Designing a minibinder against CcmA

The target is the cell shape determination protein CcmA, from the Bacteroidota/Chlorobiota group.

Target sequence: MSIITAGTICEGKLRSPGSIRIEGRIVGEIVAAQTVSIGSSGEVEGNVSAKTVTVGGKVSGGVLAQEKLVFESKAVVRGDVRAAKLVIDEGALFDGKCIMSDSKGMPSQIGSEVKPDLRRPDQK

Starting binder sequence: GKRRRIETDRLPDGRTSTLEITYEKNSNGEYVFSFRFPNGSAPARFEMDSPNAKNPDFRIKPIR

The two are predicted to dock like this:
């Protein structure tokens, strides 16, 4: 488990084969093979991807939770999310759209460079 | 197009929770959900699962 403590500011891409606990501020991309947990002091600006994502703090950007996404009571989430299961606790703020997807058909990444040079960006 | 579902539940303290869900199918055949919370935050704990063969409809309920 990797822990980003309160007061730490990190800019870039974080990848873990396990789980990541965030109590500091991250600007960029977070990818964990298992769990990303954002504590009440944690702030993330960018994209988060894991099997399970638990938000107790602030997230601005995209979230992909292949199995489960939980917004705890103090969570503030702004942006679009995709999950197979979504749990929202009383008090949580969510301003965005949610795509409910079977984990079997879940895209493997958000914001990855998957763009071939097509003449027409697909936007629906 | 767009569909609207309003869930109203009575909490143990006698208050009423109201959750408005707007959803529509995107061009990839996926359902996109938006939530409207009457006071800007979730009025109660709830969960949603993606549909499958055992649950072809979305389950949206307060957990309490």
């Amino acid at each position: 488990m990797s822990i980003i403590t309160a007061g730490t500011i990190c800019e870039g891409k974080l990848r873990s084969p396990g789980s990541i606990r965030i109590e500091g501020r991250i600007v960029g991309e977070i990818v964990a093979a298992q769990t990303v947990s954002i504590g009440s002091s944690g702030e993330v600006e960018g994209n988060v991807s894991a099997k399970t994502v638990t938000v107790g703090g602030k997230v601005s950007g995209g979230v992909l939770a292949q199995e489960k996404l939980v917004f705890e009571s103090k969570a503030v989430v702004r942006g679009d999310v995709r999950a197979a299961k979504l749990v929202i606790d009383e008090g949580a703020l969510f301003d965005g759209k949610c795509i409910m997807s079977d984990s079997k058909g879940m895209p493997s990444q958000i914001g990855s460079e998957v763009k071939p040079d097509l003449r027409r960006p697909d936007q629906k | 197009g767009k569909r609207r579902r309003i869930e109203t539940d009575r909490l143990p303290d006698g208050r009423t929770s109201t959750l408005e869900i707007t959803y529509e199918k995107n061009s990839n055949g996926e359902y996109v959900f938006s939530f409207r919370f009457p006071n800007g935050s979730a009025p109660a704990r709830f969960e949603m699962d993606s549909p499958n063969a055992k649950n072809p409809d979305f389950r949206i309920k307060p957990i309490r």

Every structure and change in binding described here is a prediction, not a measurement.

Round 1 tries R45→H on the binder's fourth strand. The arginine rests against the target's V87 and D89 and forms a salt bridge with D89. Probably, the replacement leaves the binder holding the target less tightly. No reliable model of the complex emerges. Histidine is shorter and mostly uncharged, so it likely cannot maintain the salt bridge.

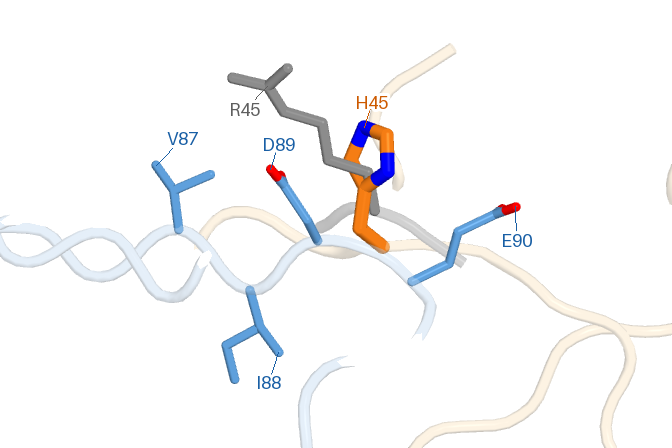
R45→H near target V87 and D89, with the old side chain gray, the new one orange and the target's residues blue. Throughout, dashed lines are the polar contacts of just the one model drawn; the text follows the consensus of the predictions, so the two can differ.

Round 2 tries S50→W in the loop after that strand. The serine makes a backbone hydrogen bond with target A84 and lies against target M100 and S101. Compared with the starting design, the variant produces looser predicted binding. Its placement on the target is uncertain, perhaps because tryptophan is too bulky for this spot.

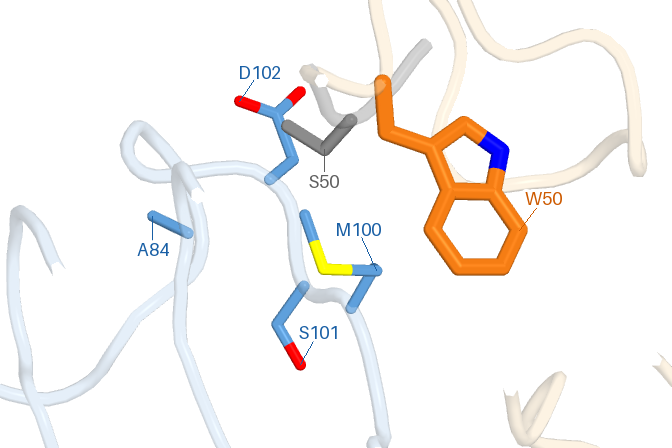
S50→W near target A84, M100 and S101.

Round 3 tries F46→Y on the fourth strand, where the phenylalanine's backbone hydrogen-bonds with target I88. Swapping in tyrosine is expected to make a stronger binder, and this becomes the best design so far. The backbone bond remains. Binder F33 gains contact with target C98, and binder F37 with target I88 and D89, while binder S41 and A42 let go of the target's G91–A92 stretch. The added hydroxyl has no target partner, so it may act by resettling its neighbors.

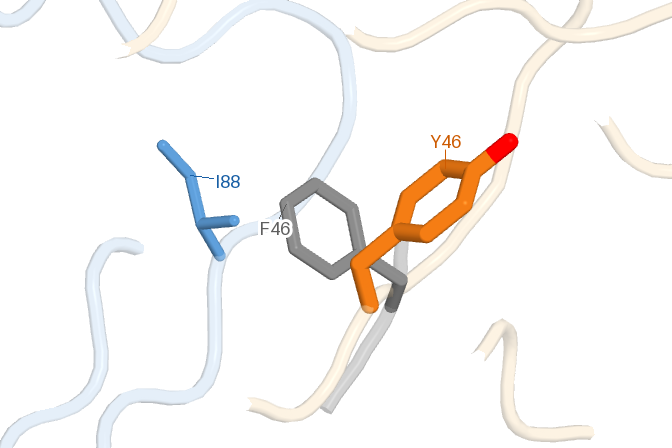
F46→Y beside target I88.

Round 4 tries A44→L + E47→D. The loop alanine shares a backbone hydrogen bond with target E90, while the glutamate, on the fourth strand, touches target V87 and forms a salt bridge with target K85. If you make both replacements, predicted binding goes down. The complex cannot be modelled with confidence. Aspartate may fall short of the lysine, or leucine may crowd the loop.

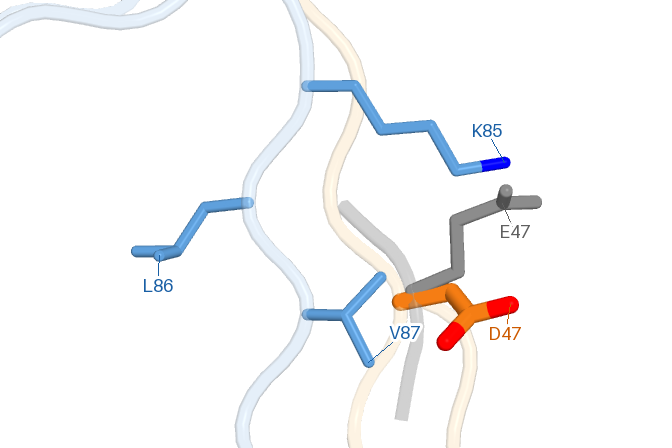
E47→D near target K85 and V87.

Round 5 tries S50→Q, where the loop serine now touches just target M100. Benchmarked against the best design so far, the variant ranks lower for predicted binding. Yet the glutamine touches target A84 and D102 and hydrogen-bonds to their backbones. These contacts do not explain the loss, although it agrees with the tryptophan result in suggesting a preference for a small residue.

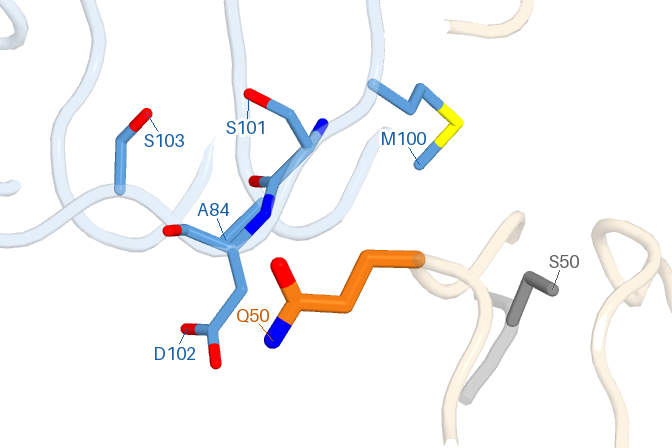
S50→Q near target A84, M100 and D102.

Round 6 tries F37→V + A44→N + N55→D, all in binder loops. F37 lies against target I88, D89 and E90, A44 has its backbone bond to target E90, and N55 has no lasting contact. Probably, the combination leaves the binder gripping far less tightly. No trustworthy arrangement is found. Valine offers much less surface than the aromatic ring, a plausible cost, but any of the three could contribute.

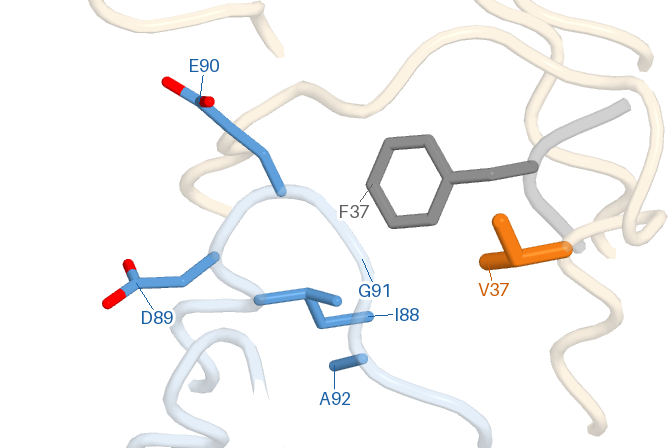
F37→V near target I88, D89 and E90.

Round 7 tries F37→L + M48→I. F37 again gives up the ring that covers target I88 to E90. M48, on the fourth strand, bonds backbone to backbone with target L86 and touches target M100. Compared with the best design so far, the pair produces much looser predicted binding, with no dependable complex. Losing the ring is the common thread with round 6, though neither round isolates it.

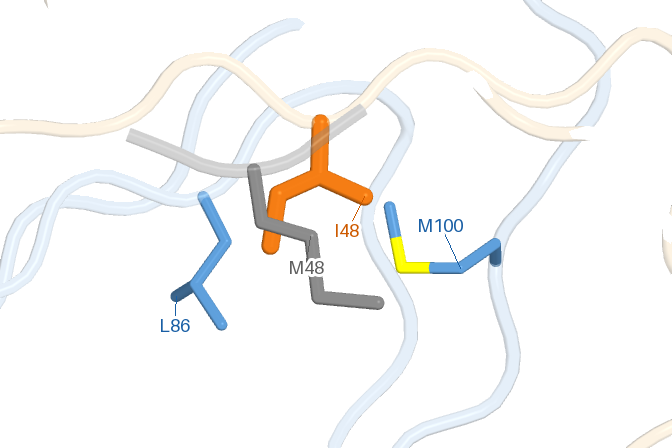
M48→I near target L86 and M100.

Round 8 tries R45→D, replacing the arginine that touches target V87 and pairs with target D89. Swapping in aspartate is predicted to leave a far weaker binder. The model cannot place it confidently. A negative charge would now face the negative D89, likely turning attraction into repulsion.

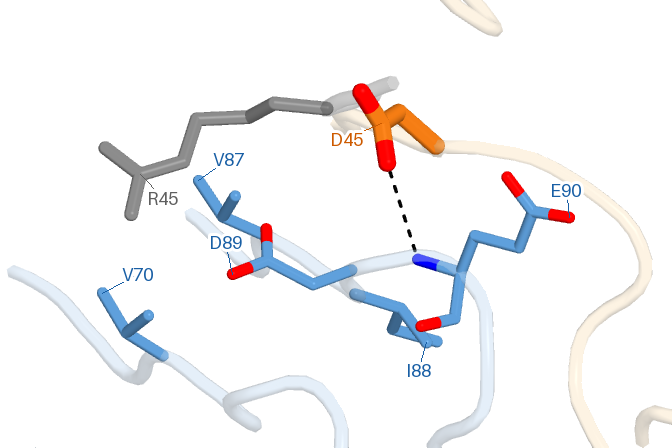
R45→D near target V87 and D89.

Round 9 tries Y31→G + R45→K + K54→E. Y31, on the third strand, only brushes target C98 to M100, R45 pairs with target D89, and loop residue K54 has no steady partner. If you make these replacements, binding is expected to go down. The binder's position is again uncertain. Lysine keeps the charge but lacks arginine's broad hydrogen-bonding tip, while glycine could loosen the strand, so the cause stays open.

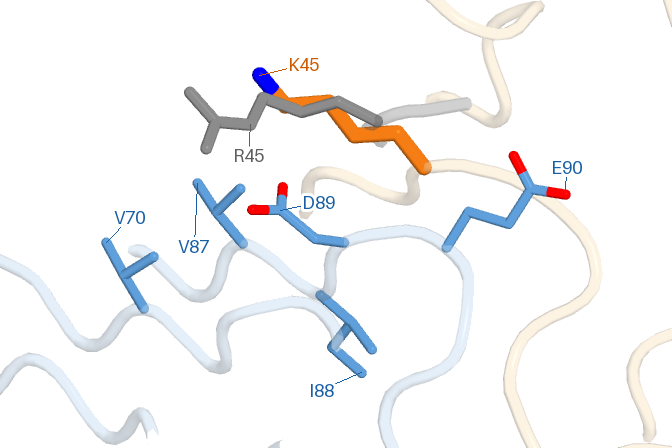
R45→K near target V87 and D89.

Round 10 tries F35→I + D49→L. F35, on the third strand, sits against target L86, I88, F94 and C98, while D49, on the fourth, grazes target A84, K85 and M100. Benchmarked against the best design so far, the variant ranks about equally for predicted binding and is not kept. I35 only skims target F94 and G96, but L49 settles against target K85. The binder's loop spanning F37 to A44 also trades contacts at target D89 and E90 for ones at G91 and A92. Gains and losses may cancel.

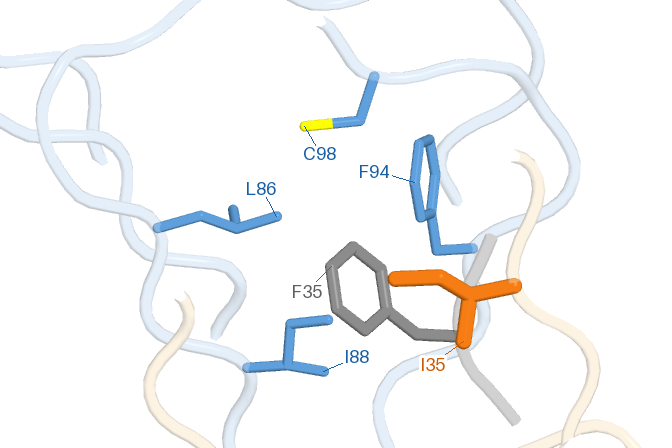
F35→I near target L86, I88, F94 and C98.

Round 11 tries F33→W on the third strand. The phenylalanine shares a backbone hydrogen bond with target C98, and it nestles against that residue and target M100. Probably, tryptophan leaves the binder attached far less tightly. No convincing complex forms in the model. The double ring may be too large to fit while the backbones stay paired.

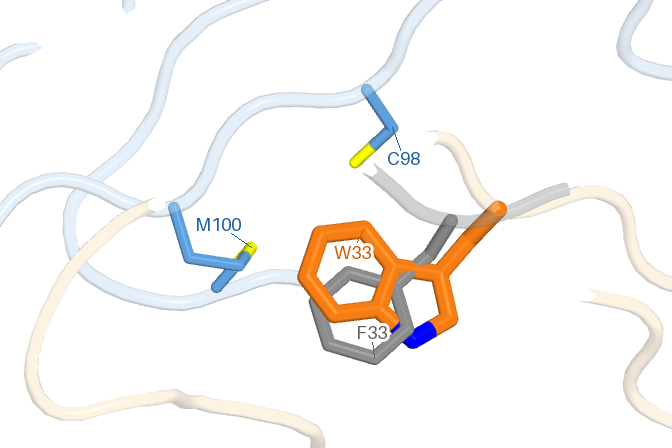
F33→W near target C98 and M100.

Round 12 tries E30→P + F33→M, both on the third strand. E30 forms a salt bridge with target R82, and F33 meets target C98 and M100. Compared with the best design so far, the pair produces much looser computed binding, and the fit to the target is unresolved. Proline removes the charge and tends to disrupt strands, while methionine lacks a flat ring. Either could be responsible.

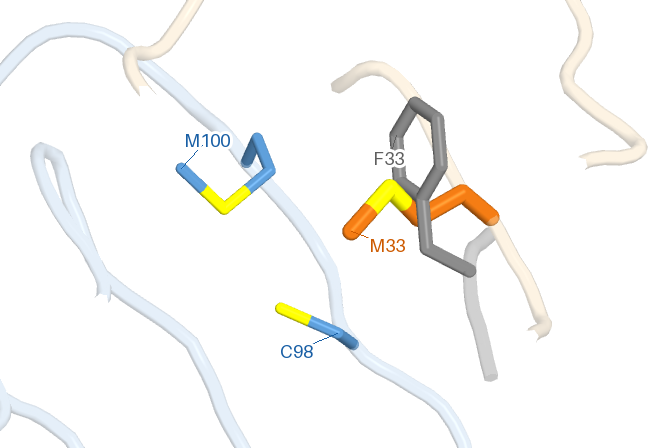
F33→M near target C98 and M100.

Round 13 tries S27→E + F33→Y + M48→I. Loop residue S27 has no steady contact, F33 meets target C98 and M100, and M48 bonds to the backbone of target L86 and touches M100. Swapping in all three is predicted to make a stronger binder, and they are carried forward. E27 stays clear of the target, Y33 keeps the old ring's contacts, and I48 keeps methionine's while adding packing against target L86. Binder R45 and D49 also settle against target D89 and K85, respectively. Isoleucine suits strands and hydrophobic neighbors, but the credit cannot be divided. Its acceptance here points toward F37→L as the trouble in round 7.

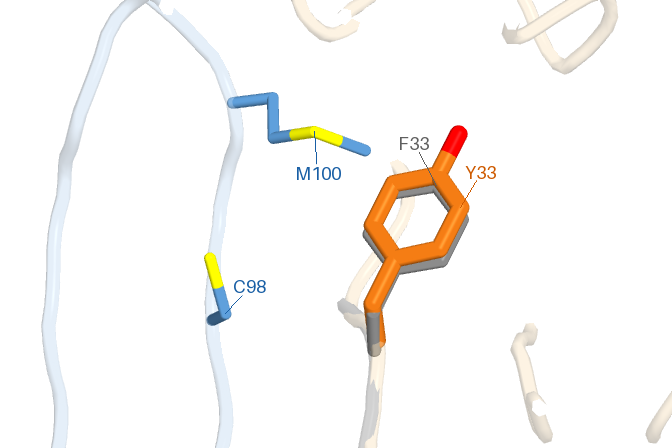
F33→Y near target C98 and M100.

Round 14 tries D49→E on the fourth strand, where the aspartate rests against target K85. If you make this replacement, predicted binding goes up, giving a new best design so far. Glutamate touches the same lysine and shows no salt bridge, so the contacts do not account for the gain. Its longer reach toward the positive charge, or its greater tendency to form strands, may help.

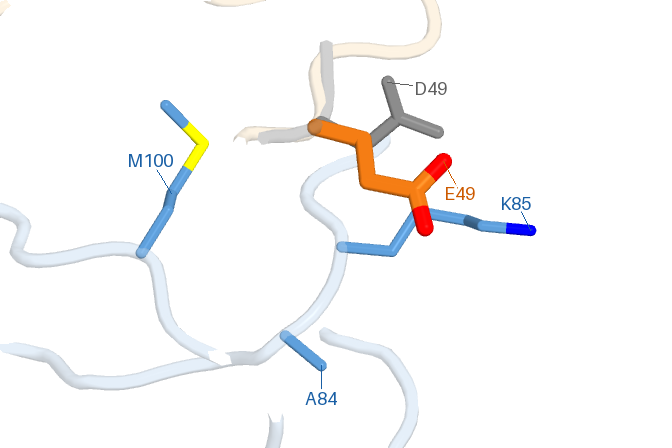
D49→E near target K85.

Round 15 tries L19→F + E47→N. L19, on the second strand, just grazes target I88, while E47 touches target V87 and forms the salt bridge with target K85. Benchmarked against the best design so far, the variant ranks far lower for predicted binding. It has no reliable placement. Neutral asparagine cannot form that bridge, echoing the concern in round 4, although the larger residue at binder position 19 could also disturb packing.

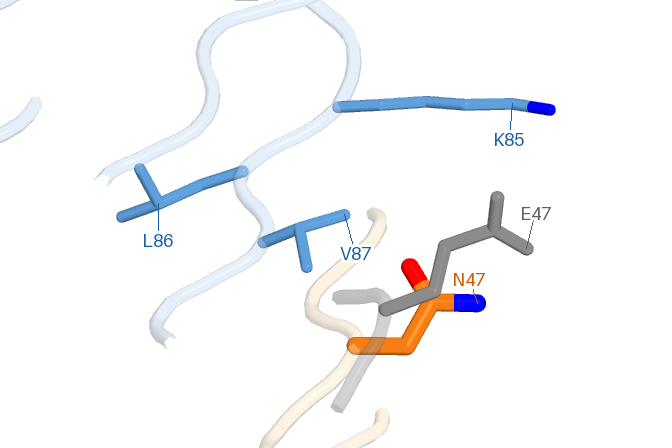
E47→N near target K85 and V87.

Round 16 tries I6→L + G40→P, on the first strand and in a loop, respectively. Neither old residue touches the target steadily. Probably, the pair leaves the binder holding on more tightly, and both replacements are kept. L6 remains away from the target, but P40 rests against target E90, which also gains hydrogen bonds from binder S17 and the backbones of binder S41 and A42. Proline may stiffen the loop into a shape that cradles this glutamate, though it is not tested alone.

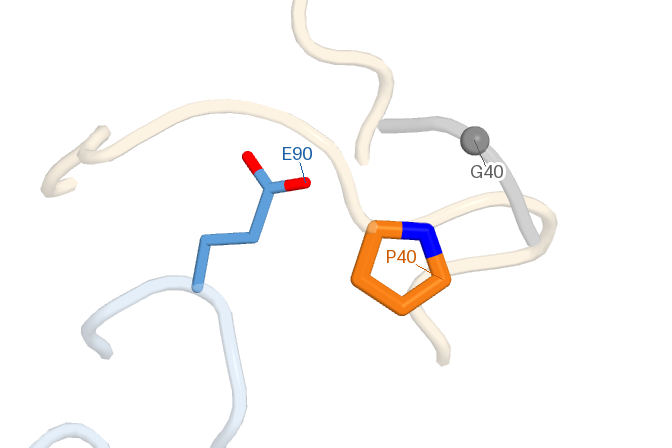
G40→P near target E90, with the old binder laid onto the new pose.

Round 17 tries A44→V + S50→Q + A53→P, all in loops. A44 bonds to the backbone of target E90, S50 touches target M100, and A53 bonds to the backbone of M100 and touches target S101. Compared with the best design so far, the combination produces much looser predicted binding. V44 and Q50 retain the old contacts, but P53 only brushes M100. Proline has no backbone NH to donate, which could explain the missing hydrogen bond.

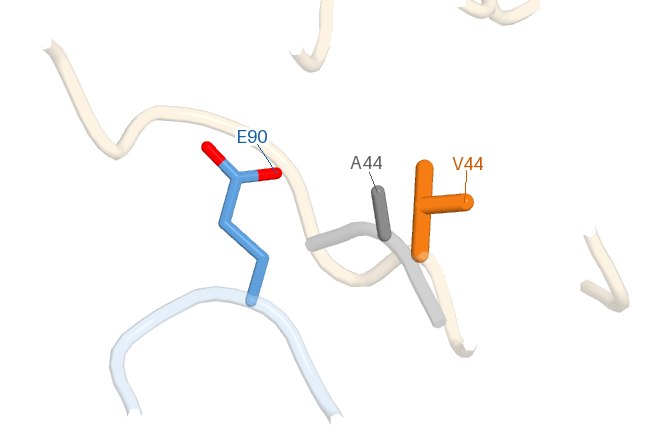
A44→V beside target E90.

Round 18 tries A44→V + S50→Q, at the same contacts with target E90 and M100, leaving binder A53 in place. Swapping in this pair is expected to leave a far weaker binder, so the previous loss does not require the proline. Both new residues keep their predecessors' contacts, which therefore offer no explanation. Branched valine might strain the loop around target E90.

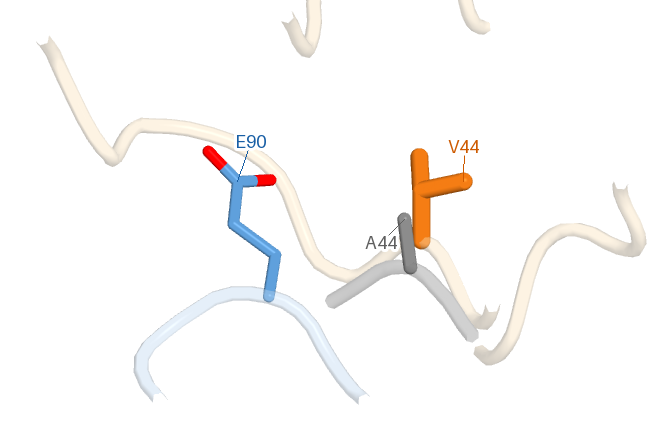
A44→V next to target E90.

Round 19 tries S50→Q alone, where the serine touches target M100. If you make this replacement, predicted binding goes down. Glutamine still touches M100, but binder A53 loses its backbone bond to that residue, suggesting that the larger side chain shifts the loop. The drop is smaller than in round 18, implying that A44→V carries a cost of its own, at least alongside Q50.

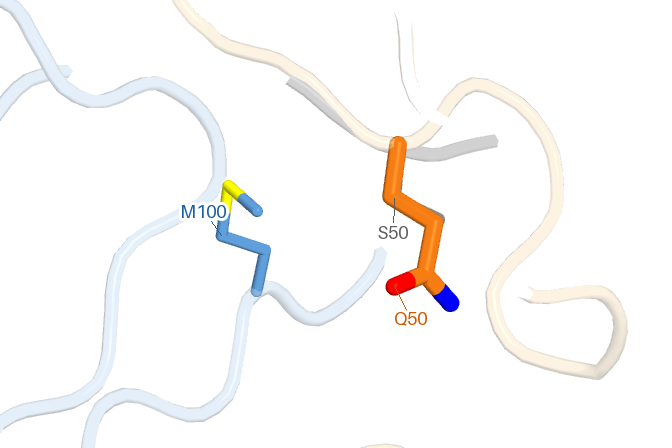
S50→Q near target M100, with the old binder laid onto the new pose.

The best design overall comes from round 16 and carries I6→L + S27→E + F33→Y + G40→P + F46→Y + M48→I + D49→E. It is predicted to bind far better than the starting design, with a confidently modelled interface.

Final binder sequence: GKRRRLETDRLPDGRTSTLEITYEKNENGEYVYSFRFPNPSAPARYEIESPNAKNPDFRIKPIR

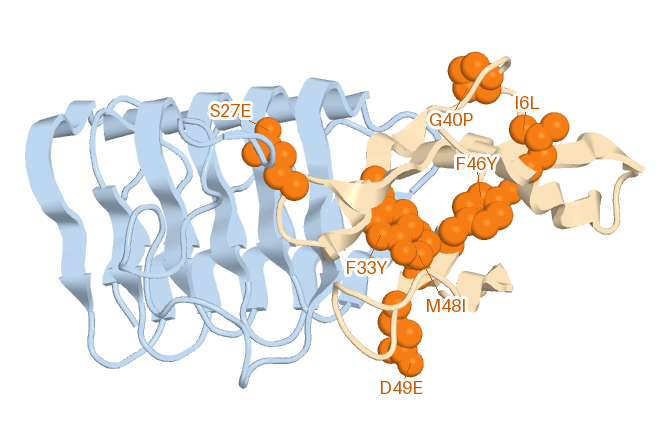
The whole final complex, with the target pale blue, the binder pale orange and side chains that differ from the start as orange spheres.

For this target, the predictions favor a binder that pairs its strands with the target's own, using backbone bonds from binder Y33 to target C98, and from binder Y46 and I48 to target I88 and L86. Hydrophobic packing accompanies this pairing. Binder position 33 accepts phenylalanine or tyrosine against target C98 and M100, position 48 accepts methionine or isoleucine near target L86 and M100, and position 46 prefers tyrosine to phenylalanine. Binder F37 appears to need its ring, whereas F35 may be more forgiving.

The predictions also favor long, complementary charged side chains: binder R45 opposite target D89, E47 and E49 beside target K85, and E30 opposite target R82. Target E90 seems best served by a surrounding loop, with binder P40 against it and hydrogen bonds from that loop's backbone and binder S17.

They argue against tryptophan at binder position 33, against anything larger than alanine at 44 or serine at 50 among the residues tried, and against removing or reversing the charge at 45. Shortening or neutralizing binder E47 and placing proline at 30 or 53 also look risky, although those replacements appear only in combinations.